# Designing a minibinder against an AraC effector-binding domain

The target is a bacterial AraC effector-binding domain-containing protein, possibly just one domain of it. Its binding site combines helical surfaces, a loop rich in charged residues and several aromatic side chains.

Target sequence: MNISIVSLGGLQLVGLKVVGRRSELSHRVPLAWLDLVARLDSIPNAVNPDVLYGVFPESDHLKERVDGVYTYSVCVQVSRLGPVPEGMNARELPPREYALATARGDATAIGAAYMRLAQWEAEQERKTDGGADCLERYERRRQWVTPPYERFDYDILRPLLASTTLQNG

Starting minibinder, 84 residues: ARNAKKIYVVAVLHELLKELGALSPEQQEVFEDFLAEARANPDADDFYEKVDEMYDRLVAAGASETTRKMTRAFLEGALLGVPD

Initially, binder helices 1 and 4 lie against the target's helical stretch from Thr108 to Ala122. Helix 4 also reaches target Arg22 and Glu64, while helix 3 meets the target loop at Arg65 and Val66. All structures and binding outcomes here are computed predictions, with no affinity measurements behind them.

## 1. Position 74

What does p.Phe74Val do in binder helix 4?

Predicted binding is much weaker. The starting phenylalanine covers target Thr108, Gly111, Ala112 and Met115, whereas the variant cannot be placed reliably. Valine is probably too short to fill the space over the target's small glycine and alanine.

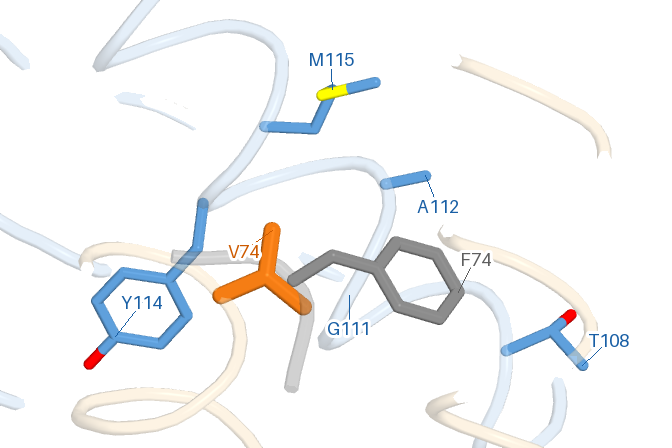
The p.Phe74Val edit, with the old side chain gray, the new one orange, and target residues including Thr108, Gly111 and Met115 blue. Here and below, any dashes link polar atoms that lie close in one sampled model; only those that persist from model to model count as bonds in the text.

## 2. Positions 9, 48 and 80

How does p.Val9His/p.Tyr48Ile/p.Leu80Tyr fare?

It is far inferior by the score. Originally, binder Val9 grazes target Thr108, Tyr48 rests on target Val66, and Leu80 meets target Arg22. No dependable binding arrangement emerges afterward, and the responsible edit cannot be singled out.

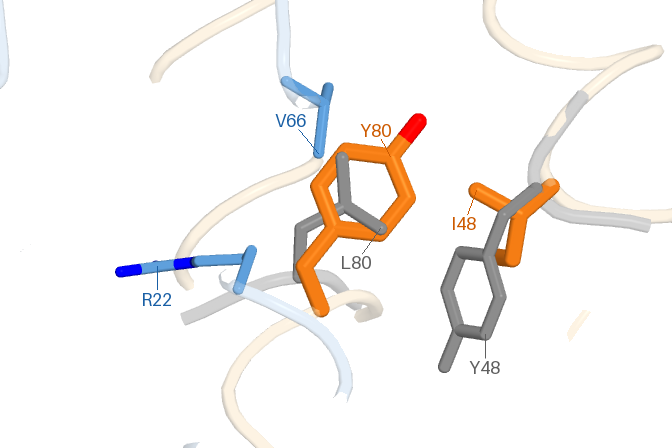
The p.Leu80Tyr/p.Tyr48Ile edits beside target Arg22 and Val66.

## 3. Positions 72, 74 and 80

What follows from p.Arg72His/p.Phe74Thr/p.Leu80Tyr?

The combination is predicted to be strongly deleterious. These helix 4 positions originally contact target Glu64, the Gly111 patch and Arg22, respectively; the variant's placement is uncertain. Given variant 1, losing the phenylalanine may be enough to explain this.

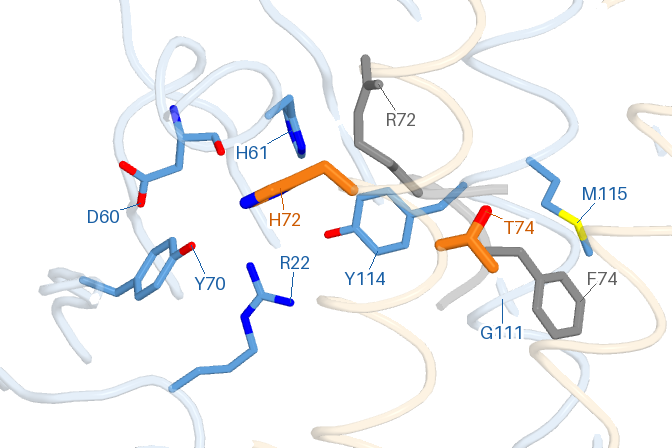
The p.Arg72His/p.Phe74Thr edits with target His61, Tyr70, Gly111 and Met115.

## 4. Position 17

How does p.Leu17Arg in helix 1 affect the design?

Predicted binding is far weaker. Binder Leu17 lies against target Met115, and with arginine no convincing complex forms. A long, charged side chain may be hard to accommodate at this nonpolar contact.

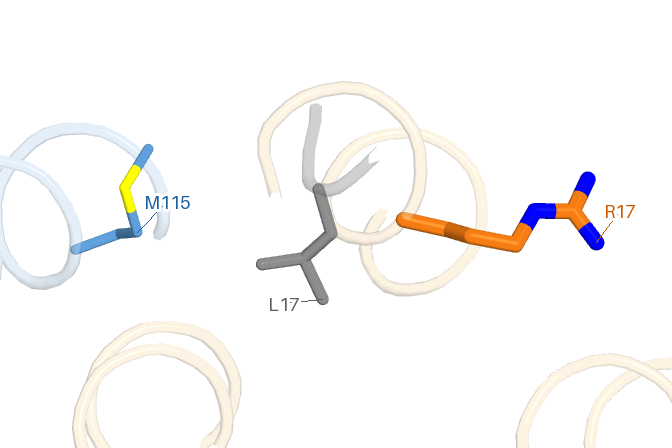
The p.Leu17Arg edit beside target Met115.

## 5. Position 9

What is the effect of p.Val9Asn?

The variant is inferior by the score. Valine in helix 1 only brushes target Thr108, while asparagine settles against it. Closer contact need not help, perhaps because the polar amide sheds water without gaining a hydrogen bond.

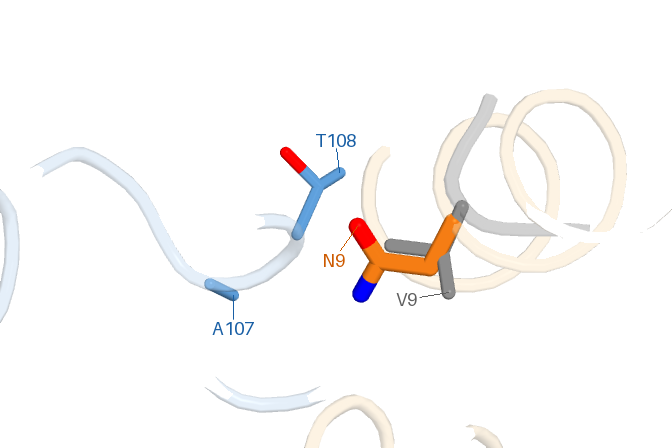
The p.Val9Asn edit near target Ala107 and Thr108.

## 6. Position 56

What happens with p.Asp56Glu in helix 3?

The edit is predicted to be about neutral, so the starting design remains the current lead. Either acid forms a salt bridge with target Arg65, suggesting that length matters little here. Binder Arg72 adds a hydrogen bond to target Tyr70 without evident benefit.

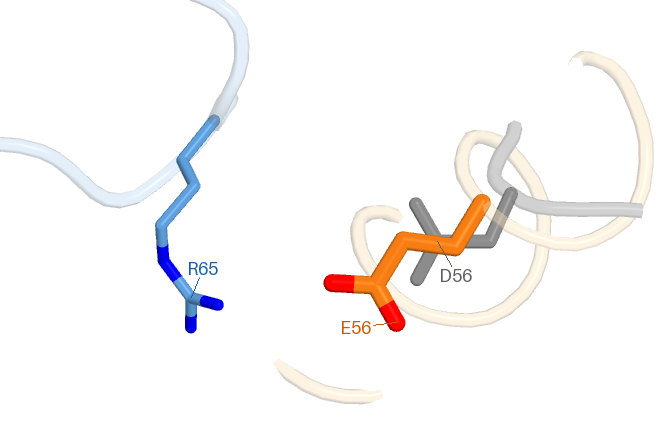
The p.Asp56Glu edit beside target Arg65.

## 7. Position 16

How does p.Leu16Glu in helix 1 fare?

Predicted binding is stronger, and this variant becomes the current lead. Glutamate lies against target Met115, as leucine does. Binder Leu17 loses its hold on that methionine, while binder Arg72, Leu75 and Leu80 gain contacts with target Lys63, Val66 and Leu25, respectively. The benefit may come from this resettling, since the new charge has no apparent partner.

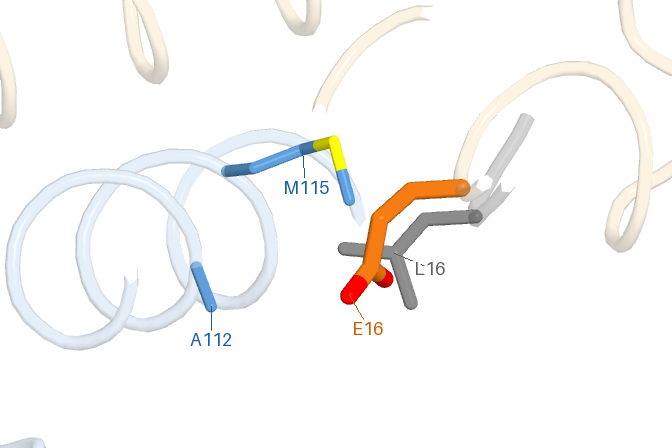
The p.Leu16Glu edit near target Ala112 and Met115.

## 8. Positions 13, 52 and 80

What does p.Leu13Phe/p.Asp52His/p.Leu80Ala do to the current lead?

It is predicted to be highly deleterious. Beforehand, binder Asp52 pairs with target Arg65 and hydrogen-bonds to the backbone of target Val66 and Asp67. Binder Leu80 contacts target Arg22 and Leu25, and binder Leu13 skims target Met115. The variant has no trustworthy placement, plausibly because several supports change together.

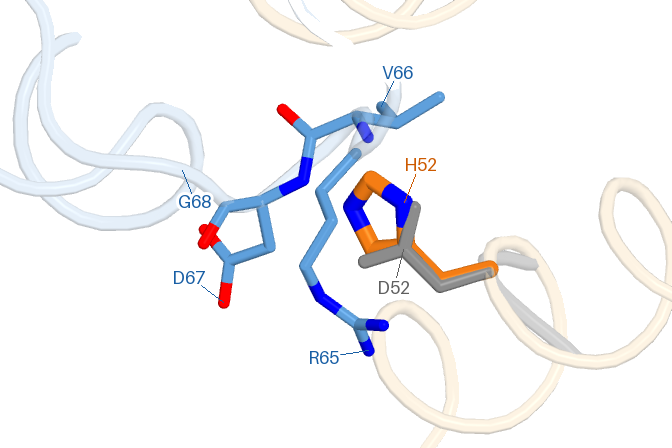
The p.Asp52His edit, with the variant overlaid on the earlier design's pose, near target Arg65, Val66 and Asp67.

## 9. Position 73

What results from p.Ala73Lys in helix 4?

By the score, the variant is far inferior. Alanine sits against target Tyr114. Lysine keeps that contact, reaches target Ala118 and hydrogen-bonds to target His61, but also approaches the target's positive Arg158. Repulsion and crowding probably outweigh the added contacts.

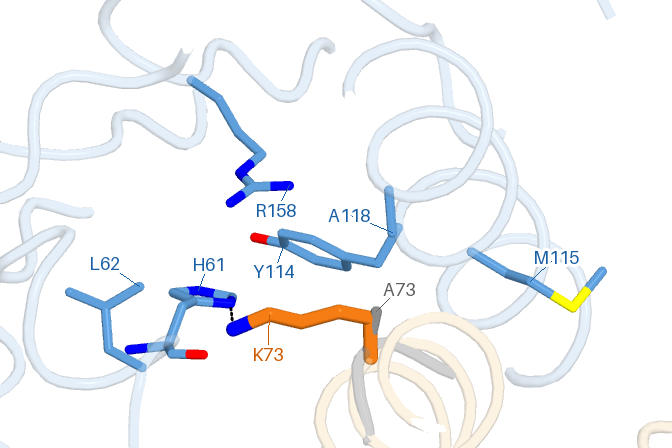
The p.Ala73Lys edit among target His61, Tyr114, Ala118 and Arg158.

## 10. Position 78

How does p.Ala78Trp in helix 4 compare?

Predicted binding is much weaker. Alanine lightly touches target Ala107, Thr108, Ile110 and Gly111; tryptophan merely grazes Ala107 and Ile110. Despite some gains elsewhere, binder Phe74 loses target Thr108 and binder Leu75 loses target Val66, suggesting that the bulky ring displaces the helix.

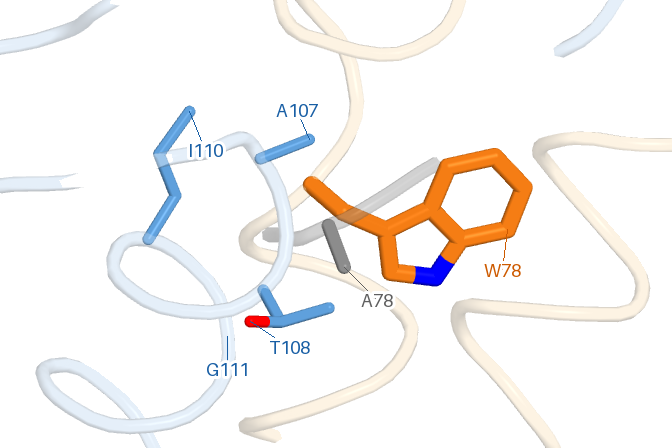
The p.Ala78Trp edit near target Ala107, Thr108, Ile110 and Gly111.

## 11. Positions 17, 72 and 79

What is the outcome of p.Leu17Ile/p.Arg72Leu/p.Leu79Lys?

This set is predicted to be strongly deleterious. Binder Leu72 still contacts target Glu64 but lacks arginine's hydrogen bonds to the target's loop backbone and Tyr70. Binder Ile17 has no stable target partner. Binder Lys79 reaches target Arg22, while binder Leu80 leaves target Arg22 and Leu25. Lysine near arginine may be unfavorable, though its effect is not isolated.

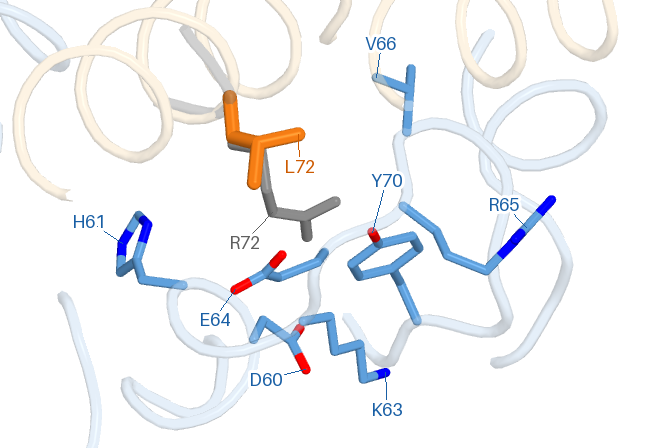
The p.Arg72Leu edit with target Lys63, Glu64, Arg65 and Tyr70.

## 12. Positions 52, 72 and 76

How does p.Asp52Pro/p.Arg72Tyr/p.Glu76His perform?

It is inferior by the score. Binder Pro52 touches target Asp67 but gives up aspartate's salt bridge and hydrogen bonds. Binder Tyr72 keeps a hydrogen bond to target Tyr70, whereas binder His76 loses one. Proline may also distort helix 3, although any of the edits could contribute.

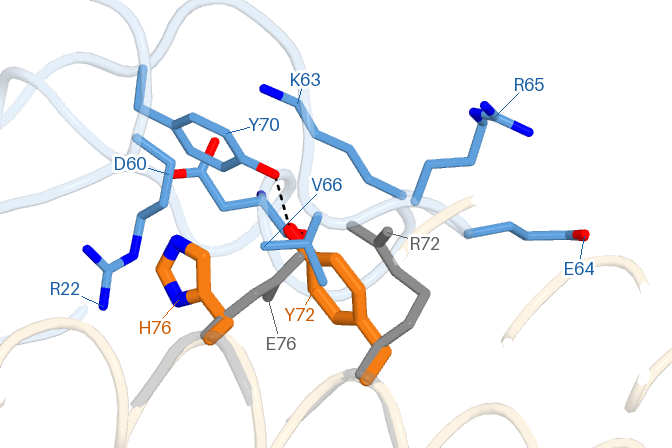
The p.Arg72Tyr/p.Glu76His edits near target Arg22, Asp60, Arg65 and Tyr70.

## 13. Positions 52, 56 and 72

What comes of p.Asp52Leu/p.Asp56His/p.Arg72Ala?

Predicted binding is weaker. Binder Leu52 touches target Arg65 without aspartate's charge pairing, and binder Ala72 trades arginine's hydrogen bonds for a faint contact with target Leu62. A new hydrogen bond from binder His56 to the backbone of target Glu64 apparently fails to compensate.

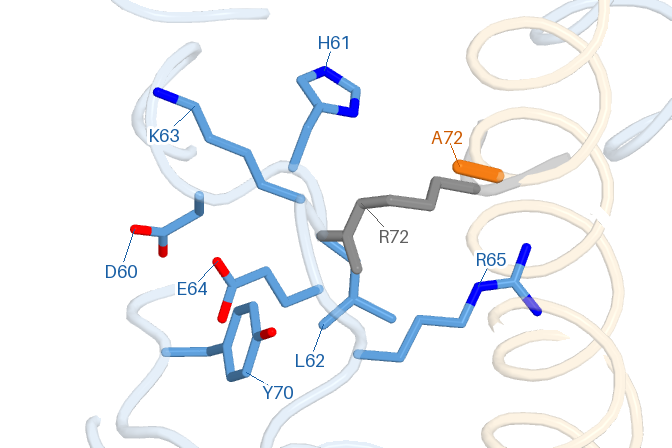
The p.Arg72Ala edit beside target Leu62, Lys63, Glu64 and Tyr70.

## 14. Position 74

What does p.Phe74Ile do?

The variant is far inferior by the score. Isoleucine retains target Met115 but loses the ring's contacts with target Thr108, Gly111 and Ala112. As with valine, hydrophobicity alone seems insufficient: this patch appears to favor a broad, flat side chain.

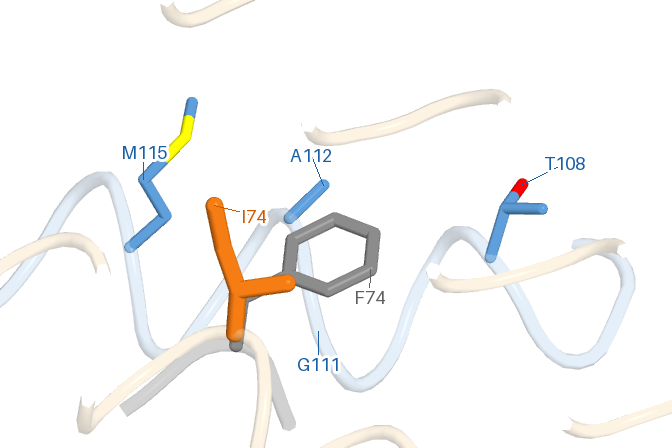
The p.Phe74Ile edit with target Thr108, Gly111, Ala112 and Met115.

## 15. Positions 13, 20 and 69

How does p.Leu13Pro/p.Leu20Val/p.Lys69Gln fare?

Much weaker binding is predicted. Binder positions 13 and 69 still only brush target Met115 and Ala118, respectively, while position 20 loses its faint contacts. Proline may disrupt helix 1, which could explain distant losses such as the hydrogen bond from binder Tyr55 to target Glu64, but it is not tested alone.

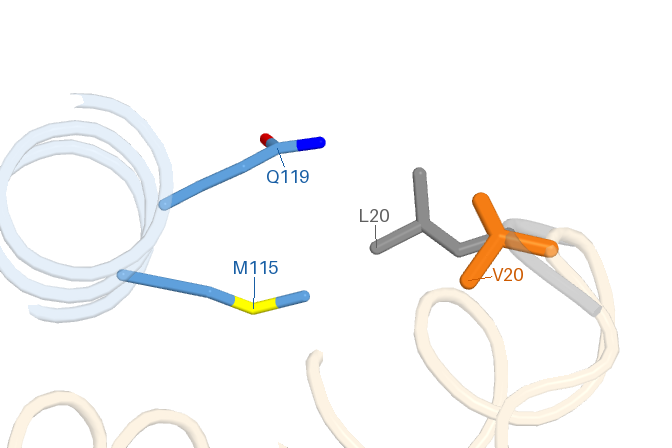
The p.Leu20Val edit near target Met115 and Gln119.

## 16. Position 81

What follows from p.Gly81His in helix 4?

The edit is predicted to be beneficial and joins Glu16 in the current lead. Glycine scarcely reaches target Ala107, Ile110 and Phe152. Histidine nestles against the latter two and hydrogen-bonds to target Tyr154. Its ring probably fills vacant space while offering a polar partner to the tyrosine hydroxyl.

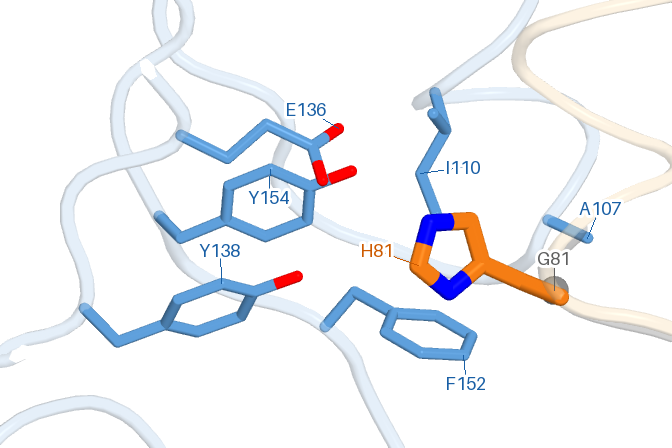
The p.Gly81His edit among target Ile110, Phe152 and Tyr154.

## 17. Positions 71, 72 and 76

What is the effect of p.Thr71Ile/p.Arg72Leu/p.Glu76Ile?

The variant is superior by the score, and all three edits carry forward. Binder Leu72 lies against target Glu64 and Arg65, without arginine's salt bridge and hydrogen bonds. Binder Ile76 keeps a backbone hydrogen bond to target Arg22 but loses the bond to target Tyr70. Position 71 has no lasting target contact either way. These contacts do not readily explain the gain, and p.Arg72Leu also occurs in variant 11, so context appears important.

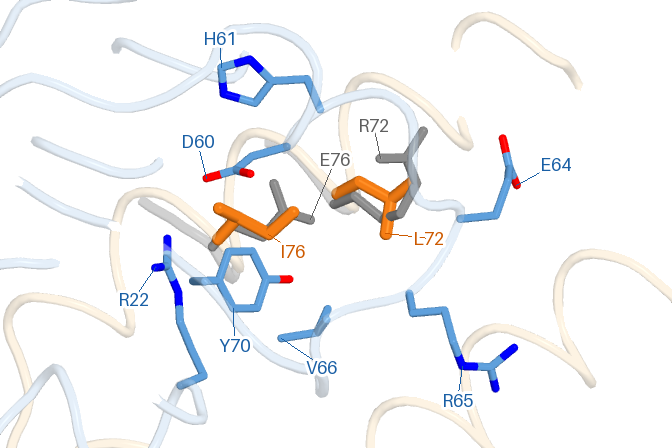
The p.Glu76Ile/p.Arg72Leu edits near target Arg22, Glu64, Arg65 and Tyr70.

## 18. Position 52

What happens with p.Asp52Phe in helix 3?

Predicted binding is weaker. Phenylalanine rests on target Val66 and Asp67 but cannot reproduce aspartate's hydrogen bonds to their backbone or its salt bridge with target Arg65. This single edit supports the inference that the loop prefers a small acid here.

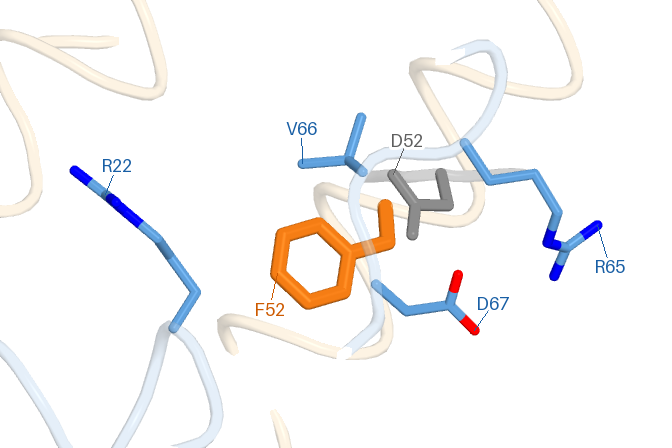
The p.Asp52Phe edit beside target Arg65, Val66 and Asp67.

## What this target wants from a binder

The best design overall is variant 17, carrying p.Leu16Glu/p.Thr71Ile/p.Arg72Leu/p.Glu76Ile/p.Gly81His. Its interface is modelled with confidence, and its predicted binding is far stronger than the starting design's.

Final sequence: ARNAKKIYVVAVLHEELKELGALSPEQQEVFEDFLAEARANPDADDFYEKVDEMYDRLVAAGASETTRKMILAFLIGALLHVPD

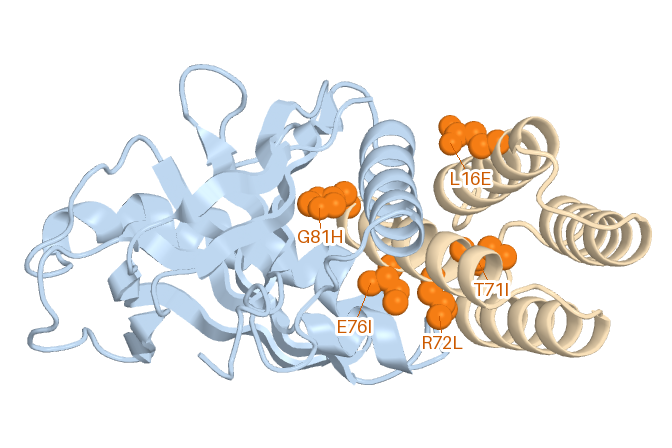
The final complex, with the target pale blue, the binder pale orange and side chains that differ from the start as orange spheres.

On binder helix 4, the predictions favor phenylalanine at 74 over target Gly111 and Met115, small residues at 73 and 78, and a hydrogen-bonding ring, histidine, at 81 beside target Phe152 and Tyr154. On helix 3, they favor aspartate at 52 to hold the target's Arg65 to Asp67 loop, and accept either acid at 56.

Binder Tyr48, Met70 and Leu80 supply further packing, though none is edited alone. Glutamate is preferred to leucine at binder position 16, and the nonpolar Ile71, Leu72 and Ile76 are supported only as a set.

The predictions disfavor beta-branched residues at binder position 74, lysine at 73, arginine at 17, tryptophan at 78, asparagine at 9 and loss of the acid at 52. Proline within the helices also looks risky, although it appears only alongside other edits.